The target, a Bacillales PemK/MazF family toxin from a type II toxin-antitoxin system: MISKVKQGDVWLADVVFKGTRQTKQRPVIIVGNELALDVDVIIAPVTSQQPRNKFDVVLEYWEEAGLLKPSTARTSKIISIHGSELKRHLGVLHNHDLERVLHMCRNLF

The starting antibody Fv: VH: QVQLQQWGAGLLKPSETLSLTCAVYGGDIIHYYWSWIRQPPGKGLEWIGEILNEGPLSYNPSLKSRVTMSVDTSKNQFSLKVSSVTAADTAVYFCARRIEGKYDRDVWGKGTTVTVSS VL: QSVLTQPPSASGTPGQRVSISCSGSSSNIGRSGVWWYQQLPGTAPKLLIFFSSKRPSGVPDRFSGSKSGTSASLAISGLRSEDEADYYCAAHDPSLNALVFGTGTKVTVL

This is the structural model for those sequences.
Amino acid sequence: MISKVKQGDVWLADVVFKGTRQTKQRPVIIVGNELALDVDVIIAPVTSQQPRNKFDVVLEYWEEAGLLKPSTARTSKIISIHGSELKRHLGVLHNHDLERVLHMCRNLF
Amino acid sequence: QVQLQQWGAGLLKPSETLSLTCAVYGGDIIHYYWSWIRQPPGKGLEWIGEILNEGPLSYNPSLKSRVTMSVDTSKNQFSLKVSSVTAADTAVYFCARRIEGKYDRDVWGKGTTVTVSS
Amino acid sequence: QSVLTQPPSASGTPGQRVSISCSGSSSNIGRSGVWWYQQLPGTAPKLLIFFSSKRPSGVPDRFSGSKSGTSASLAISGLRSEDEADYYCAAHDPSLNALVFGTGTKVTVL
């Protein structure tokens, strides 16, 4: 049951990224709408690297979100992962940052 | 409650490799960042680096060429190596899990004194 | 190599307010919250303040922090003899992908 996972939540997750087939741990933001959630969730990965393009969102309130260090959401890298890959709930994204992240996700299309 | 116990060789000669281990009790090691910080005698704190198992890894830029950190999930331990030590590496070395998420607490080991002979 | 600058010492008598400054730059304090640690002699550091002004559970409210621009301040009100310790600020520096500590301040209770 996925009802306890909400849009804007920040989790530590195991993510299989691109064509590497390697699983890596990183923070993720739940960007998927709760009404669209299934056993899989739609996430945007978080990195401590500087932004690389206009779709990368520098998080202003990263500490309040439960992140250890200054962080950037890579909205162009949204993916679907199985809910079991969410390992540890870190916190909830501040609404200001969530609005910016969702805005960029929409602008991908 | 999470507790950290640390150990390693305390007396080294110049050019040797410093090797320290930190064991994690009362919690898992996989889903947290783990840090190393050092403090030379009579001086301030210096961050060495931090590691998330199968995740991001960062090192203090001034030490990066000589420092290796790793996690041993089977033993619930993480470790620090500093190669080519000199007297400047003499310090108390702390392992730590620094606060992350609203439910976590800052947890530090008691420190390991490392002396590099001149 | 980056370091945050603190006064080397500060002092007060019991009951007084003592403030410790922490000076950084636009690449660290200007972009990061500030952490404050207390270190009693012979012990590991203990977190007092995170995100510039927040206190972990169990830290007395006579410890307070603030940040403005590229500088931060820790204040200890109602100074007690048990507050005699070294105090360090810290901030992330995203340009270095590193945590940087302050130079440390020794607080003496007279």

Binder residues are marked HC (heavy chain) or LC (light chain) and numbered sequentially along each chain; unmarked residues are the target's. The site had a hydrophobic center at L12, L68 and L90. Around it, the HC met K24, Q25, K69, K87 and R88, while the LC covered W62, P70 and the acidic pair E63 and E64. All structures and binding outcomes here were computational estimates, and none was measured.

Step 1 substituted E to D at HC position 100, F to L at LC 51 and N to Q at LC 97. Predicted affinity increased. The shorter HC D100 kept the salt bridge to R88 but left L90, LC L51 lay against E63 and E64 as the ring had, and LC Q97 only grazed Q50. These small differences did not explain the gain. This design became the parent.

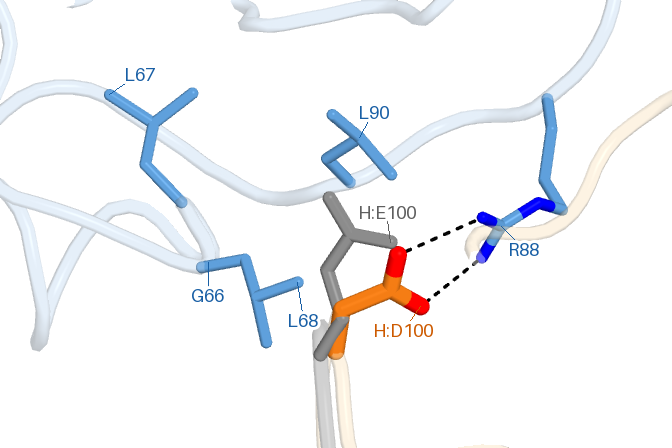
HC E to D at position 100 near L68, R88 and L90, with the old side chain gray, the new one orange and target residues blue. These views use one predicted model apiece and draw its polar contacts as dashes; only those that persist from model to model count as bonds in the text.

Step 2 changed E to Y at HC 54 and H to L at LC 92, and was strongly disfavored by the calculation. No reliable complex emerged. In the parent, LC H92 rested against W62, K69 and P70 and hydrogen-bonded to the L68 backbone. Losing its flat ring may have hurt, though the HC substitution could also have been responsible.

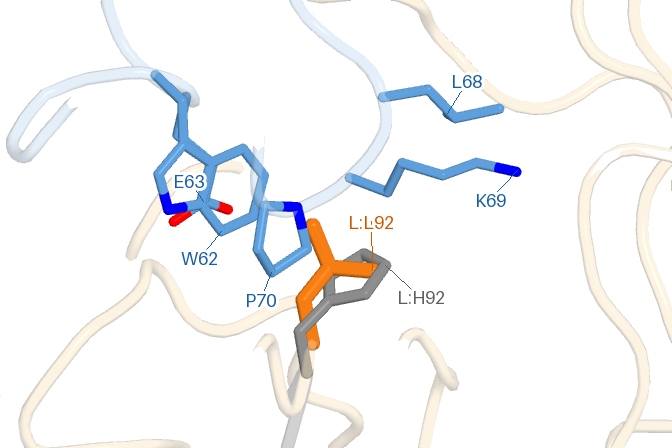
LC H to L at position 92, overlaid on the parent's pose beside W62, K69 and P70.

Step 3 made three HC substitutions: Y to F at 33, E to Y at 54 and I to L at 99. Computed binding went down. The binder took a different pose, with HC 33 moving from L68 to the target's R100, and HC 54 from Q25 to the target's K54 and M104. That relocation obscured each substitution's effect at the original site.

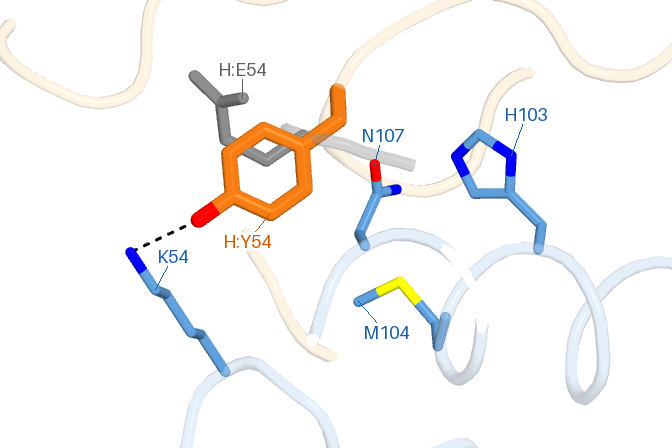
HC E to Y at position 54 near target K54 and M104, with the parent overlaid on the new pose.

In step 4, G to V at HC 101 accompanied P to Y at LC 94. Predicted affinity decreased sharply, and the binder could not be placed with confidence. HC G101 had made a backbone hydrogen bond with G66, and LC P94 had touched P70. Glycine and proline both influence backbone geometry, so either loop may have changed shape.

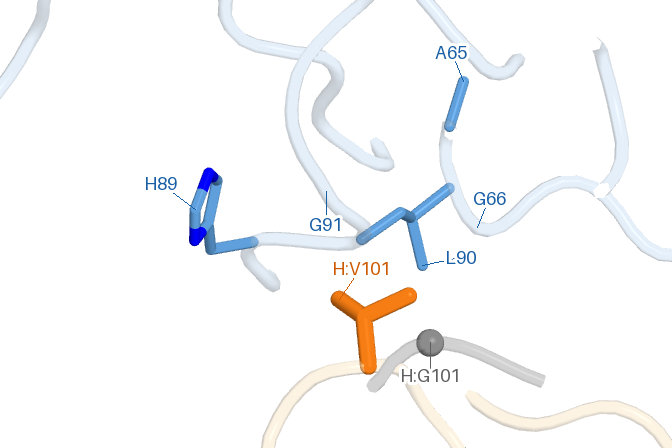
HC G to V at position 101 near A65, G66 and L90.

Step 5 combined E to N at HC 54, G to D at HC 55 and G to V at HC 101. The calculation strongly disfavored it and gave no dependable pose. Replacing two glycines may have strained the loops that bonded to the backbones of Q25 and G66.

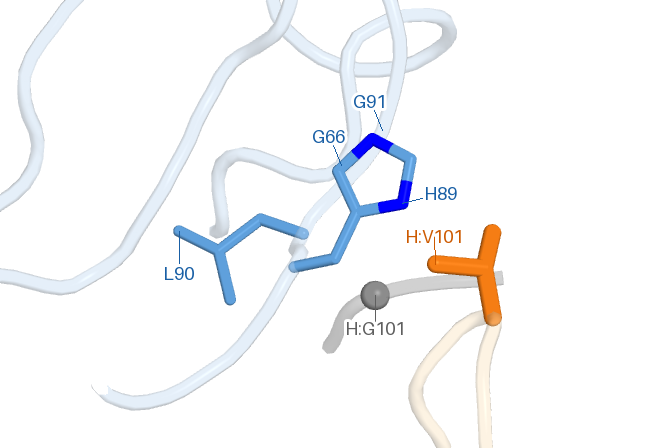
HC G to V at position 101 beside G66, H89 and L90.

Step 6 substituted H to Y at HC 31, E to I at HC 50 and E to Y at HC 54. Computed binding fell steeply, leaving the pose uncertain. HC H31 had hydrogen-bonded to Q25 and R88, while HC E50 had formed a salt bridge with K69 that isoleucine could not supply.

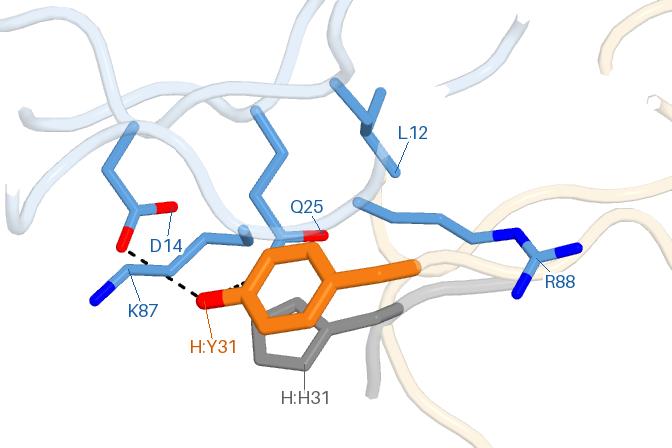
HC H to Y at position 31 near Q25, K87 and R88.

Step 7 changed H to T at HC 31 and E to M at HC 50, and predicted affinity decreased greatly. Again no credible complex formed. HC 54 was untouched this time, which suggested that the histidine near Q25, the acid near K69, or both mattered.

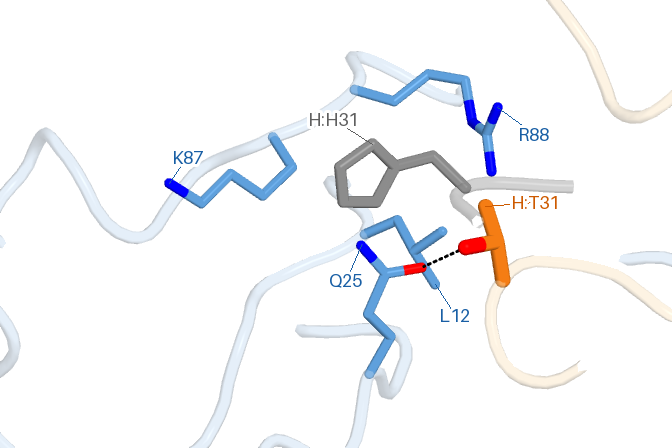
HC H to T at position 31 near L12, Q25, K87 and R88.

Step 8 introduced Y to W at HC 33, N to Q at HC 53 and S to Y at LC 32. Computed binding went up. Where HC Y33 had contacted only L68, tryptophan also reached L12, P27 and L90. LC Y32 settled against W62 and P70, where serine had offered little, and HC Q53 kept its backbone hydrogen bond to Q25. Elsewhere, HC K102 gained a hydrogen bond to H89 and LC P94 left P70. Broader coverage of nonpolar surface by the two rings was a plausible cause, and all three substitutions passed into the parent.

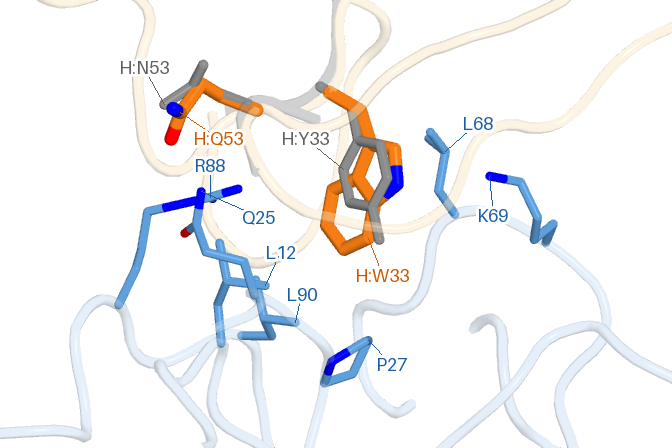
HC Y to W at position 33 and N to Q at 53, with L12, Q25, P27, L68 and L90.

Step 9 substituted Y to E at HC 32, R to W at HC 98 and G to R at LC 33. It was heavily disfavored by the calculation, with no trustworthy pose. HC Y32 had leaned on R88, HC R98 had touched L68, and the LC G33 backbone had bonded to E63. Any of these could have been disturbed.

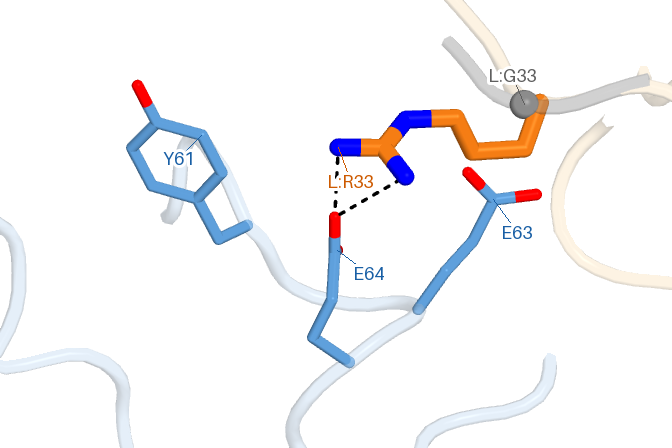
LC G to R at position 33 near Y61, E63 and E64.

With L to N at HC 52, D to E at HC 100 and Y to E at HC 103, step 10 sent computed binding far down. The pose was unresolved. Glutamate had already fitted HC 100 in the starting design, and HC Y103 had no lasting target contact. One likely cause was therefore the polar asparagine where HC L52 had covered L12 and Q25.

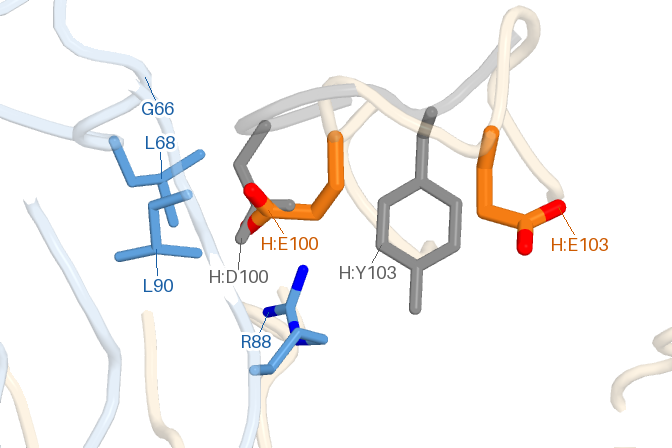
HC D to E at position 100 and Y to E at 103, overlaid on the parent's pose near L68 and R88.

Step 11 made three LC substitutions: R to K at 31, H to I at 92 and Q to S at 97. Predicted affinity decreased sharply, and no convincing placement was found. LC R31 had paired with E60, a role lysine could in principle fill, and LC Q97 was peripheral. As in step 2, an aliphatic residue at LC 92 may have fitted poorly against W62 and P70.

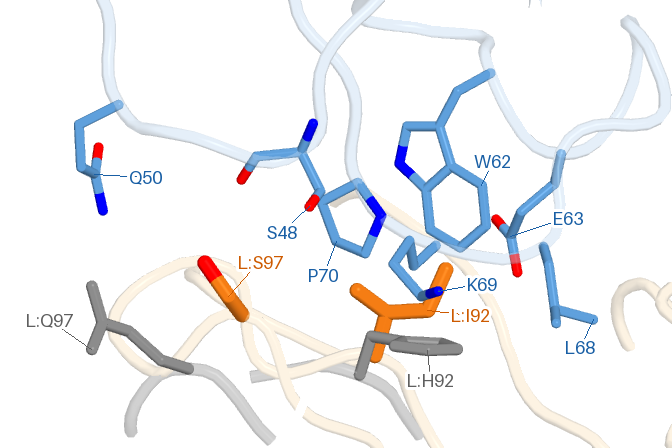
LC H to I at position 92 and Q to S at 97, overlaid on the parent's pose near Q50, W62 and P70.

Step 12 changed G to Y at HC 101, K to Y at HC 102 and Y to N at HC 103. The calculation strongly disfavored the result. HC Y101 spread across the central leucines and HC Y102 reached L12 and Q25, but the pose shifted, and HC H31 lost its contacts with Q25, K87 and R88. The new packing apparently displaced more useful interactions.

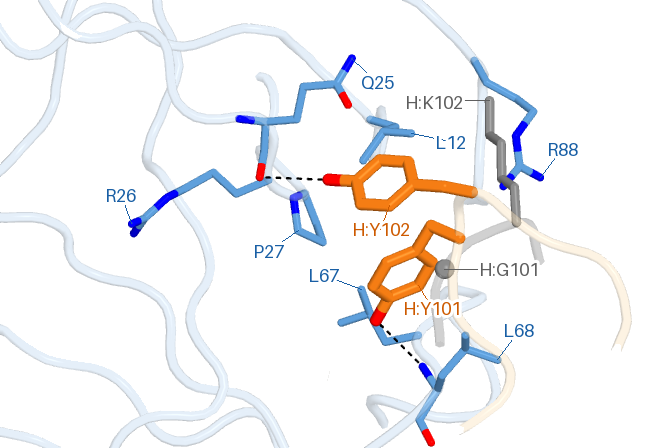
HC G to Y at position 101 and K to Y at 102 near L12, Q25 and L68, with the parent overlaid on the new pose.

Step 13 brought K to Q at HC 102, R to T at LC 31 and G to Y at LC 33. Computed binding went down. LC Y33 added packing and a hydrogen bond at E64, but the E60 salt bridge and hydrogen bonds to H89, G66 and L68 disappeared. Those losses may have outweighed the additions.

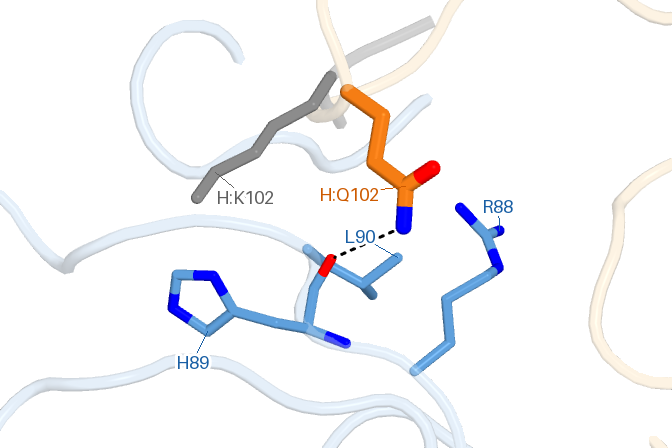
HC K to Q at position 102 beside R88, H89 and L90.

Step 14 paired G to K at LC 33 with H to W at LC 92, and was favored by the calculation. LC K33 kept the backbone hydrogen bond to E63 and added a salt bridge to E64. LC W92 still lay against W62, K69 and P70, without histidine's bond to L68. Charge pairing and a broader ring probably compensated for that loss and for others, including the bond from HC G101 to G66 and the contact of HC W33 with L12. This became the parent.

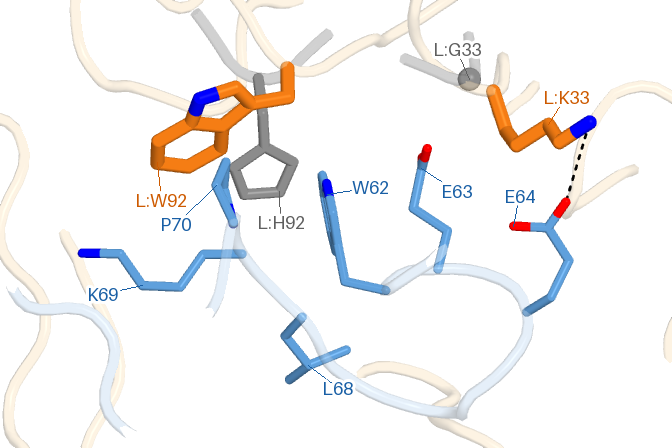
LC H to W at position 92 and G to K at 33, with W62, E63, E64, K69 and P70.

In step 15, Y to Q at HC 32 came with G to L at HC 101. Predicted affinity decreased. HC Q32 still touched R88 and HC L101 gained H89 and L90, but HC Q53 lost its bond to Q25 and HC S58 its packing against K69. Added bulk in one loop may have loosened another.

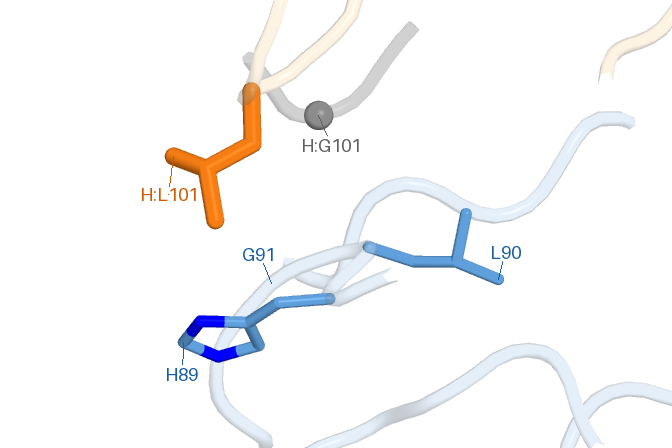
HC G to L at position 101 near H89 and L90, with the parent overlaid on the new pose.

Step 16 substituted E to N at HC 54, G to V at HC 101 and K to R at HC 102. Computed binding was essentially unchanged, and the parent was retained. HC N54 kept the backbone bond to Q25 but lost the K24 salt bridge, perhaps offset by HC V101 meeting G66 and HC R102 reaching L90. The first two substitutions had also appeared in step 5, so their effect seemed to depend on the surrounding sequence.

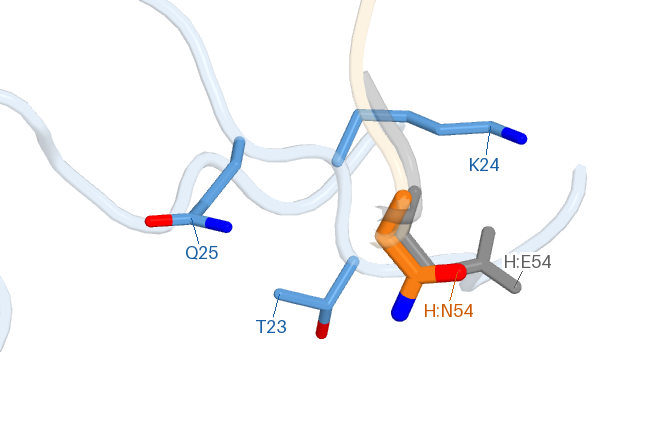
HC E to N at position 54 beside T23, K24 and Q25.

The best design came from step 14 and carried the substitutions of steps 1, 8 and 14, with predicted affinity far above that of the start: VH: QVQLQQWGAGLLKPSETLSLTCAVYGGDIIHYWWSWIRQPPGKGLEWIGEILQEGPLSYNPSLKSRVTMSVDTSKNQFSLKVSSVTAADTAVYFCARRIDGKYDRDVWGKGTTVTVSS VL: QSVLTQPPSASGTPGQRVSISCSGSSSNIGRYKVWWYQQLPGTAPKLLIFLSSKRPSGVPDRFSGSKSGTSASLAISGLRSEDEADYYCAAWDPSLQALVFGTGTKVTVL

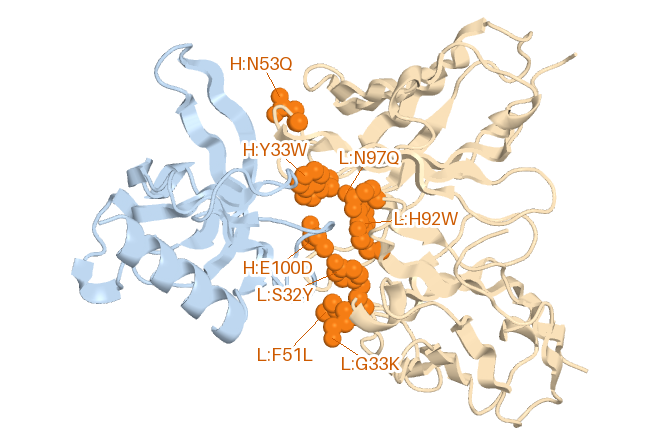
The whole final complex, with the target pale blue, the binder pale orange and side chains that differ from the start as orange spheres.

Overall, the predictions favored aromatic side chains over the target's nonpolar patches: HC W33 on L68, LC Y32 on W62, and LC W92 against W62, K69 and P70, supported by HC L52 on L12. They also favored complementary charges around the rim, with HC D100 at R88, LC K33 at E64 and, less strictly, HC E54 at K24. Q25 was held by HC H31 and the backbones of HC 53 and 54. Because substitutions always came in groups, these preferences remained inferences.

The calculation disfavored designs that put an aliphatic residue at LC 92, replaced HC H31 and HC E50 together, made HC 52 polar, removed the ring at HC 32, or placed leucine or tyrosine at HC 101. Extra packing was favored only where the pose and the hydrogen bonds to Q25 survived.